A phenylalanine in one of the target's loops is the most distinctive residue of this site. Together with a nearby methionine and a second phenylalanine, it forms a greasy patch, flanked by loops rich in proline, lysine and arginine. The target is a DUF2141 domain-containing protein from Pseudomonadota, and the binder is a helical minibinder of 79 residues.

Target sequence: MTKPSRILLTLAVLTTAQAGAGDLTVAVNGIRSGEGEIRLMLFDREEGFRKEDKARQKLALPAVAGTVNAVFPGLPAGRYAVMVYHDENGNGKLDLRFGMFPKEGYGLSTNPKPLGPPKFKDAAFEVADTDSRIDIRLDY

Starting binder: QTLEERVGARLADRFLRIYETSRDPEERLRRFYELLERHRPAKEAFIEALERRRETDPRLRKAIEAFGDAYAEEWERQQ

Computed backbone of the complex, before any changes:
């Protein structure tokens, strides 16, 4: 007549209902070749934006012409920016011609067109407490 | 000389003139960014012209170095 297993299911539901976290899926579009890697940097503050060693989290995926999907799991609700580059030669950094022109494709969350180095506010977007998805188009 | 090469060469000349005629580094960067924005489709032709001419034109070489240093400094700046 009595089944205590409902108590265990109730506890499991309560432990999975944590607010303030969801997965961010980033679709990287416009990839021109399958050479090297697609590298993503996630930033959660203006200070240190654009600096790889200041990223909250980094991902690297094998490149595929067209589109790849990357996932930043378990993000608290907040404001974020994502910088992506196509590391075609596999050296782990965004190479610049003359110190100012990316040699490789790169893109930013919100797909802005800044003059000069991008600012956090140009790429910033809100992440809610649920799963979310953004699209970033590479520019070569 | 192709049309694309002529466009690139003209942009390299304007880039050099921006370097030589701007009063301060802030004006120099602003004028350079405006040039790039106005001519986005010609970016590759411009870069090729810079590559070709920097080996034989010391004035252009100095301009390239100055803009590259200014861009890198702005890139590293905390906000």
């Amino acid at each position: 007549m009595t089944k205590p297993s409902r108590i265990l299911l109730t506890l499991a539901v309560l432990t999975t209902a944590q607010a303030g976290a969801g997965d961010l899926t980033v679709a990287v579009n416009g990839i021109r070749s399958g050479e090297g890697e697609i590298r993503l940097m996630l930033f959660d503050r203006e200070e240190g934006f654009r600096k790889e060693d200041k990223a909250r989290q980094k991902l690297a995926l094998p490149a595929v012409a067209g589109t790849v999907n990357a996932v930043f799991p378990g993000l608290p609700a907040g404001r974020y920016a994502v910088m992506v580059y196509h590391d075609e030669n596999g050296n782990g950094k965004l190479d610049l011609r003359f110190g100012m022109f990316p040699k490789e494709g790169y893109g930013l969350s919100t797909n802005p067109k800044p003059l000069g180095p991008p600012k956090f506010k140009d790429a910033a977007f809100e992440v809610a407490d649920t799963d979310s998805r953004i699209d970033i188009r590479l520019d070569y | 000389q192709t049309l694309e090469e002529r466009v690139g060469a003209r942009l390299a000349d304007r880039f050099l003139r921006i370097y030589e005629t701007s009063r301060d580094p802030e004006e120099r960067l602003r004028r350079f960014y405006e040039l790039l924005e106005r001519h986005r489709p010609a970016k590759e032709a411009f870069i090729e012209a810079l590559e070709r001419r920097r080996e034989t034109d010391p004035r252009l070489r100095k301009a390239i170095e100055a803009f590259g240093d200014a861009y890198a400094e702005e890139w590293e700046r905390q906000q």

Structures and outcomes here are computed rather than measured, so any change in binding reflects how a model rates that variant's interface.

That first phenylalanine is the target's Phe98, and its companions are Met100 and Phe101. In the starting design, the binder's helices 2, 3 and 4 gather around them. Helix 2 also meets the target's Leu115, while the end of helix 4 reaches the target's Pro117 and Arg50. Each trial makes its replacements in the best design so far and is compared with it.

## Trial 1: Positions 33 and 37

Y33A and E37R, both in helix 2, together rank lower than the starting design. The binder's Tyr33 lies against the target's Leu115 and Gly116, and its Glu37 also touches Leu115. After the replacements, the model cannot place the binder with confidence, so there are no new contacts to read. Losing a broad ring over this loop is a plausible cause, but the two changes are not separated. The starting design stays.

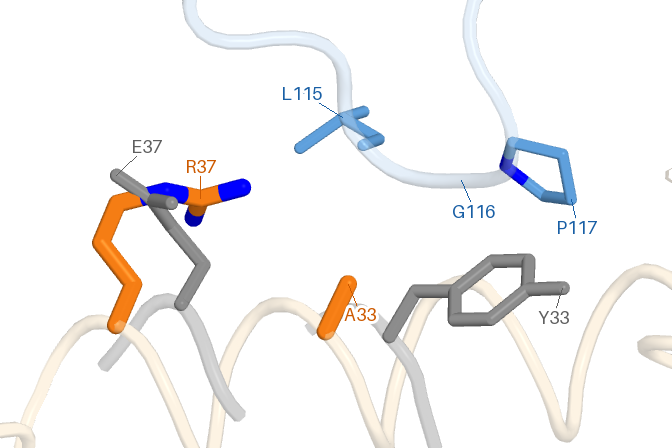
Y33A and E37R beside the target's Leu115, Gly116 and Pro117, with old side chains in gray, new ones in orange and target residues in blue. These views use one predicted model apiece and draw its polar contacts as dashes; the text counts only contacts that most of the models share.

## Trial 2: Positions 37 and 46

With E37K in helix 2 and F46L in helix 3, the design scores about level with the start. The binder's Lys37 touches the target's Leu115 just as the glutamate does, probably through the carbon stem the two share. Leu46 loses the steady contact that Phe46 makes with the target's Phe101. Unless the effects cancel, neither the charge at 37 nor the ring at 46 seems critical. The pair is not kept.

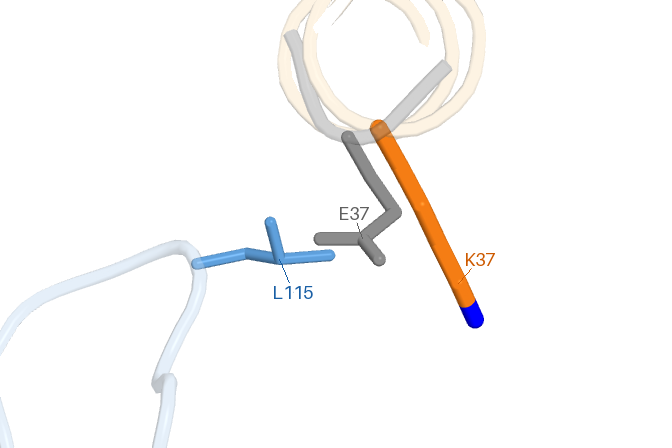
E37K next to the target's Leu115.

## Trial 3: Position 43

K43I, in helix 3, outperforms the starting design in silico by a wide margin. The binder's Lys43 donates a hydrogen bond to the backbone of the target's Tyr140. Isoleucine gives that up and only grazes the target's Phe101 and Leu115. Other binder residues gain contacts, however: Leu36 and Arg40 now rest on Leu115, and Gln79 meets the target's Phe49.

A likely reading is that a compact, nonpolar side chain suits this greasy neighborhood better than a charge and lets the surrounding residues settle. This becomes the best design so far.

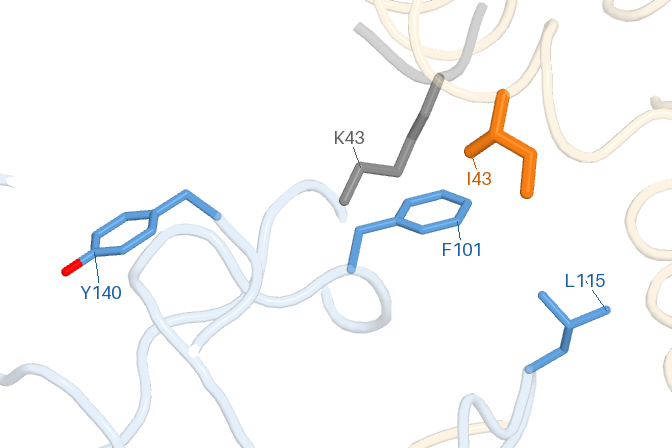
K43I with the target's Phe101, Leu115 and Tyr140.

## Trial 4: Position 36

L36F makes a far poorer predicted binder. The binder's Leu36, in helix 2, touches both Phe101 and Leu115 of the target. Phenylalanine keeps only Phe101, and the whole binder shifts. Its Phe15 and Phe32 come away from the target's Met100, and its Arg40 loses a hydrogen bond to the backbone of the target's Lys113.

New contacts, from the binder's Tyr33 to Met100 and its Gln78 to the target's Lys119, do not compensate. The rigid ring appears too bulky for this space, and leucine stays.

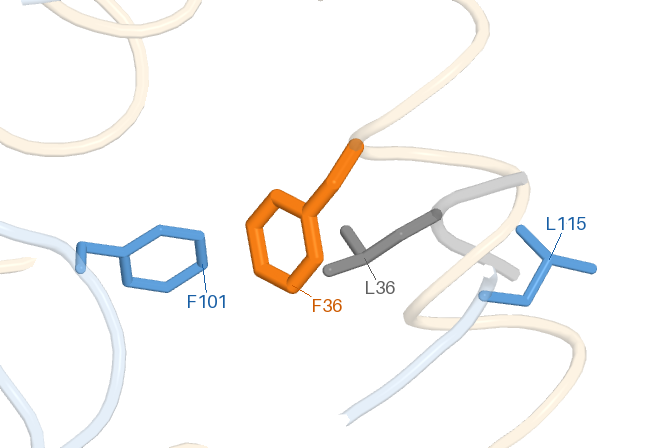
L36F with the target's Phe101 and Leu115.

## Trial 5: Position 36 again

L36M ranks about the same as the best design so far. Methionine holds on to the target's Leu115 but loses Phe101. It is nonpolar like leucine and flexible enough to adapt, which may explain why it is tolerated where a ring is not. With nothing gained, Leu36 remains.

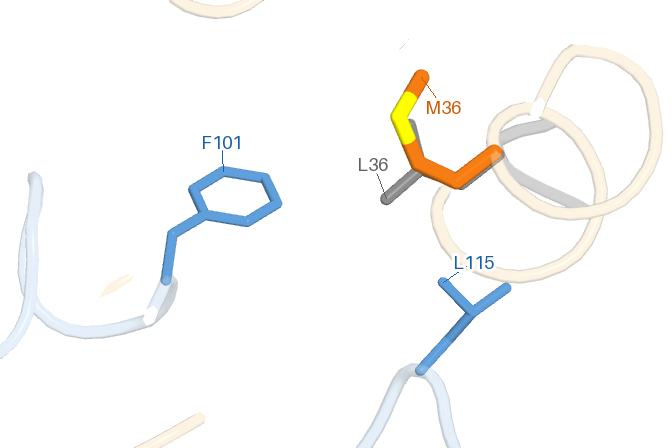
L36M with the target's Phe101 and Leu115.

## Trial 6: Positions 40 and 74

The combination of R40Y and E74L underperforms badly in silico. The binder's Arg40, in helix 3, hydrogen-bonds to the backbone of the target's Lys113 and lies against Lys113 and Leu115. Its Glu74, in helix 4, touches the target's Pro117 and makes a backbone hydrogen bond to the target's Arg50. The variant has no reliable predicted placement, so the loss cannot be assigned to either replacement. Both are dropped.

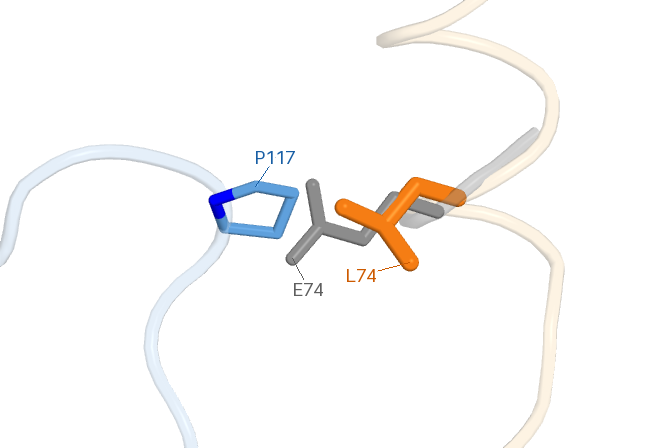
E74L beside the target's Pro117.

## Trial 7: Positions 34 and 44

E34A and E44H together score above the best design so far. Position 34, in helix 2, has no lasting contact with the target as either residue. In helix 3, the binder's Glu44 forms a salt bridge with the target's Arg97, whereas histidine just brushes the target's Tyr140. The binder's Gln79 also loses its contacts with the target's Phe49, Lys119 and Phe120.

These losses do not explain the gain, and this trial alone cannot divide the credit. Both replacements are carried forward.

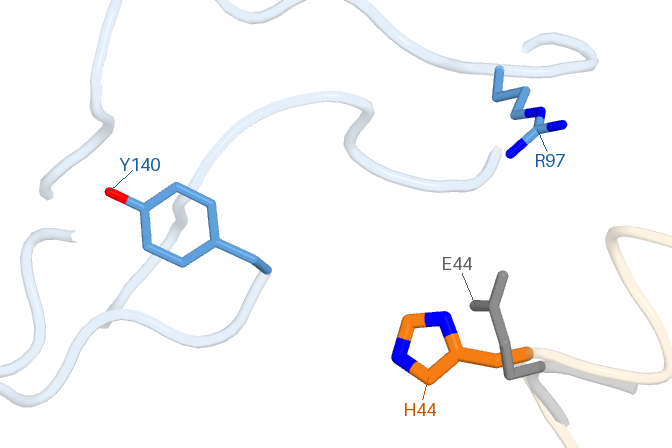
E44H with the target's Arg97 and Tyr140.

## Trial 8: Position 40

R40P ranks lower. Proline loses the arginine's hydrogen bond to the backbone of the target's Lys113, along with its contact with Leu115. The binder's Leu36 also comes away from the target's Phe101 and Leu115. Proline has neither the reach nor the hydrogen bond donors of arginine, and it may distort the start of helix 3, which would account for the effect on a neighbor. Arg40 stays.

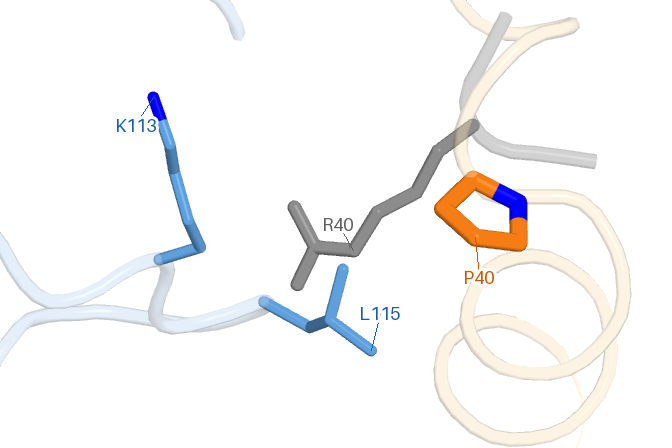
R40P with the target's Lys113 and Leu115.

## Trial 9: Position 75

W75A, in helix 4, gives a better predicted binder. The binder's Trp75 lies against the target's Arg50, Pro117 and Pro118. Alanine keeps just the Pro117 contact and the backbone hydrogen bond to Arg50.

The end of the helix then engages differently. The binder's Glu74 and Arg77 lose backbone hydrogen bonds to Arg50, and its Glu76 loses one to the target's Lys51. In exchange, its Gln78 hydrogen-bonds to Arg50 and to the backbone of Pro117, and rests on the target's Lys119. Removing the large ring seems to make room for this arrangement. Ala75 joins the best design so far.

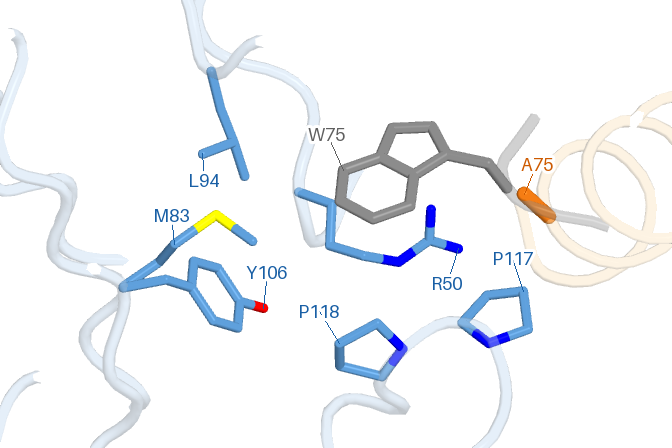
W75A among the target's Arg50, Met83, Leu94, Tyr106, Pro117 and Pro118.

## Trial 10: Position 75 again

A75Y scores below the alanine version. Tyrosine makes a hydrogen bond to the backbone of the target's Phe49 and touches Lys51 as well as Pro117. But its own backbone bond to the target's Arg50 goes, as does the bond from the binder's Gln78 to Arg50, and the binder's Phe32 leaves the target's Met100. Both aromatics tried here trail alanine, suggesting that bulk interferes with how the helix end sits. Alanine is retained.

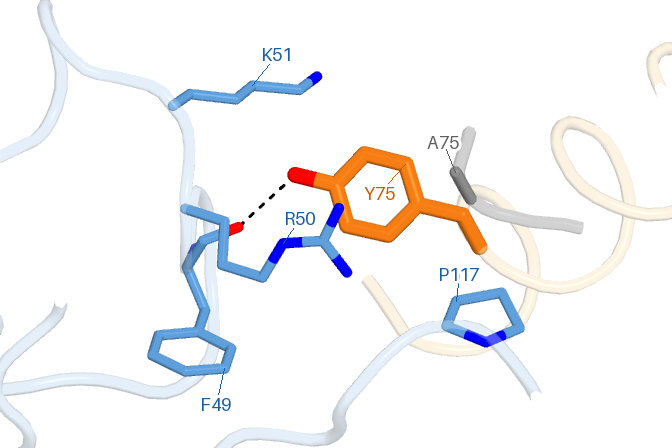
A75Y with the target's Phe49, Arg50, Lys51 and Pro117.

## Trial 11: Position 33

Y33F leaves the ranking essentially unchanged. Phenylalanine covers the target's Leu115 and Gly116 as tyrosine does, although the binder's Gln78 loses its hydrogen bond to the backbone of the target's Pro117. The ring apparently does the work at 33, with the hydroxyl adding little. The design keeps Tyr33.

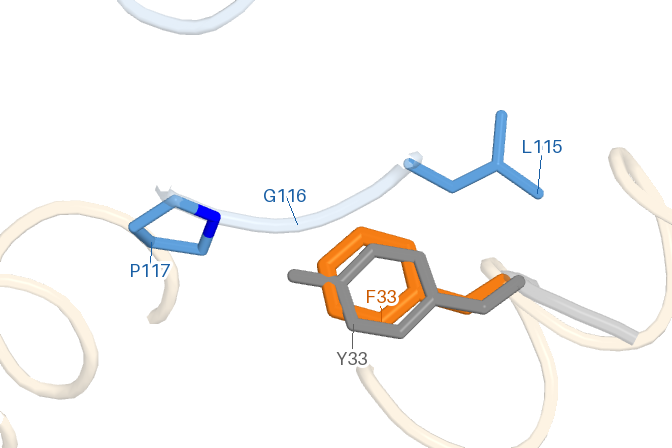
Y33F beside the target's Leu115, Gly116 and Pro117.

## Trial 12: Position 44

H44E, which restores the original residue, underperforms in silico. The histidine's faint contact with the target's Tyr140 gives way to the earlier salt bridge with the target's Arg97. Because position 44 changes alone here, the result suggests that E44H contributed to the gain in trial 7. The contacts do not show why glutamate is disfavored, though exposed salt bridges often add little because water competes for both charges. His44 stays.

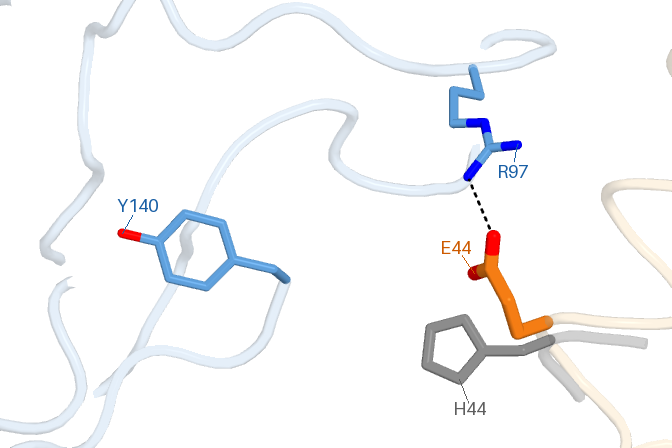
H44E with the target's Arg97 and Tyr140.

## Trial 13: Position 36 in the updated design

L36M, now alongside Ala34, His44 and Ala75, again scores on a par with leucine. Methionine once more keeps the target's Leu115 and loses Phe101, and this time the binder's Phe32 also slips off the target's Met100. The repeat supports the idea that a flexible nonpolar chain is acceptable here. The replacement is not adopted.

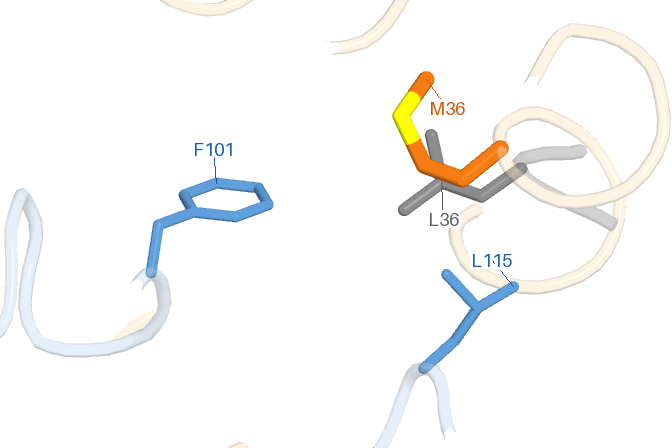
L36M in the updated design, with the target's Phe101 and Leu115.

## Trial 14: Positions 36 and 51

Pairing L36Q with E51K yields a much poorer predicted binder. Beforehand, the binder's Leu36 touches the target's Phe101 and Leu115, and its Glu51, in helix 3, rests on the target's Phe98. Afterwards, the model finds no convincing way to seat the binder. Glutamine would put a polar amide among greasy residues, and lysine would bring a positive charge near the target's Arg97. Either or both could be responsible, and neither is kept.

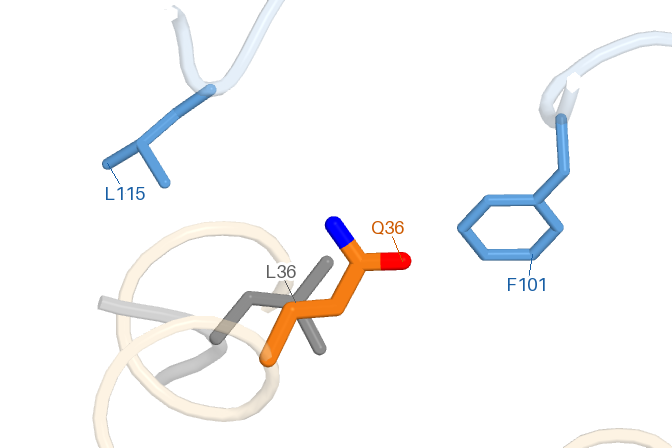
L36Q with the target's Phe101 and Leu115.

## Trial 15: Position 79

Q79D, at the binder's C-terminus, ranks lower. Gln79 hydrogen-bonds to the backbone of the target's Gly48 and Phe49 and touches Gly48 and Lys51. Aspartate retains only the Lys51 contact. Its shorter side chain cannot donate hydrogen bonds, which may be why it loses hold of this loop. The binder's Glu51 gains packing and a salt bridge with the target's Arg97, but that does not offset the loss. Gln79 remains.

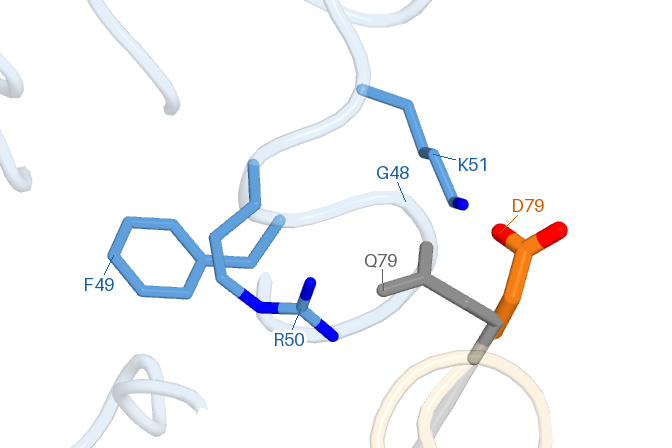
Q79D with the target's Gly48, Phe49, Arg50 and Lys51.

## Trial 16: Position 44 again

With H44W, the design ranks neither clearly higher nor lower. Histidine only skims the target's Tyr140, and tryptophan makes no consistent contact at all. Since such different rings are interchangeable while glutamate trails, avoiding the acid probably matters more than any particular contact. The design keeps His44.

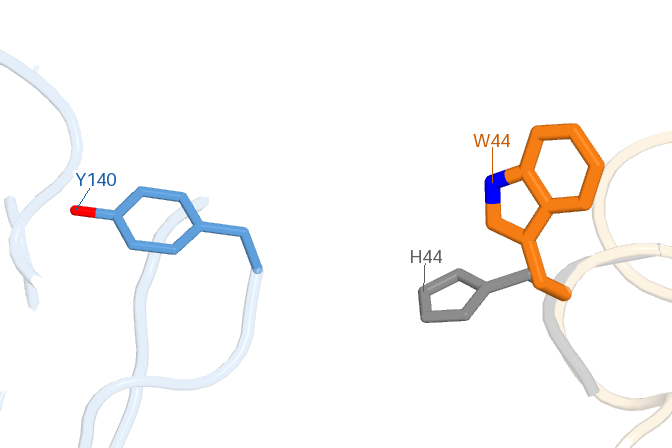
H44W near the target's Tyr140.

## Trial 17: Position 64

I64Y, in helix 4, scores far below the best design so far. The binder's Ile64 sits against the target's Phe98. Tyrosine keeps that contact and adds a hydrogen bond to the Phe98 backbone, while the binder's Glu51 gains a contact with the target's Arg97. However, the binder's Arg54 loses Phe98, and its Gln78 loses the bond to the backbone of the target's Pro117. The larger side chain probably crowds the pocket around Phe98, at a cost that the new bond cannot repay. Ile64 stays.

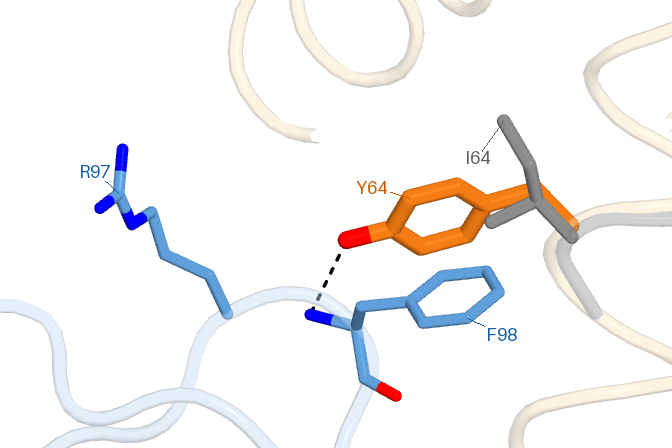
I64Y with the target's Arg97 and Phe98.

## What this target wants

The best design overall comes from trial 9 and carries E34A, K43I, E44H and W75A. It ranks far higher than the start, and its interface is predicted with confidence.

Final binder: QTLEERVGARLADRFLRIYETSRDPEERLRRFYALLERHRPAIHAFIEALERRRETDPRLRKAIEAFGDAYAEEAERQQ

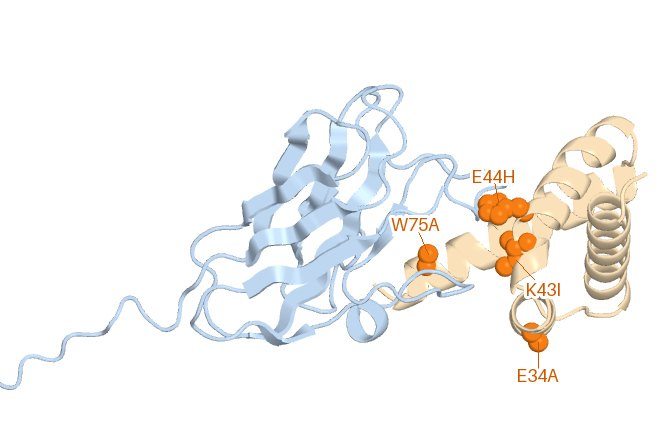
The whole final complex, with the target in pale blue, the binder in pale orange and the side chains that differ from the start as orange spheres.

The predictions favor a closely fitted, mostly nonpolar cradle for the target's greasy loop. The binder's Leu50, Glu51, Arg54 and Ile64 surround Phe98. Its Phe32, Phe67 and Tyr71 cover Met100, while its Phe32, Leu36, Phe46 and Ile47 meet Phe101. Several of these positions are never varied, so their roles rest on the modelled structure alone.

Where there are comparisons, the predictions favor isoleucine over tyrosine at binder position 64, leucine or methionine at 36, and isoleucine over lysine at 43. Either tyrosine or phenylalanine serves at 33, over the target's Leu115 and Gly116. At the edges, they favor side chains that can donate hydrogen bonds to the target's backbone: Arg40 to Lys113, and Gln79 to Gly48 and Phe49. A small residue at 75 appears to let the binder's Gln78 reach the target's Arg50 and Pro117.

The predictions argue against aromatic bulk at 36, 64 and 75, proline at 40, and acidic side chains at 44 and 79. For this target, they favor side chains that fit without displacing their neighbors, even when an alternative offers an extra hydrogen bond or salt bridge.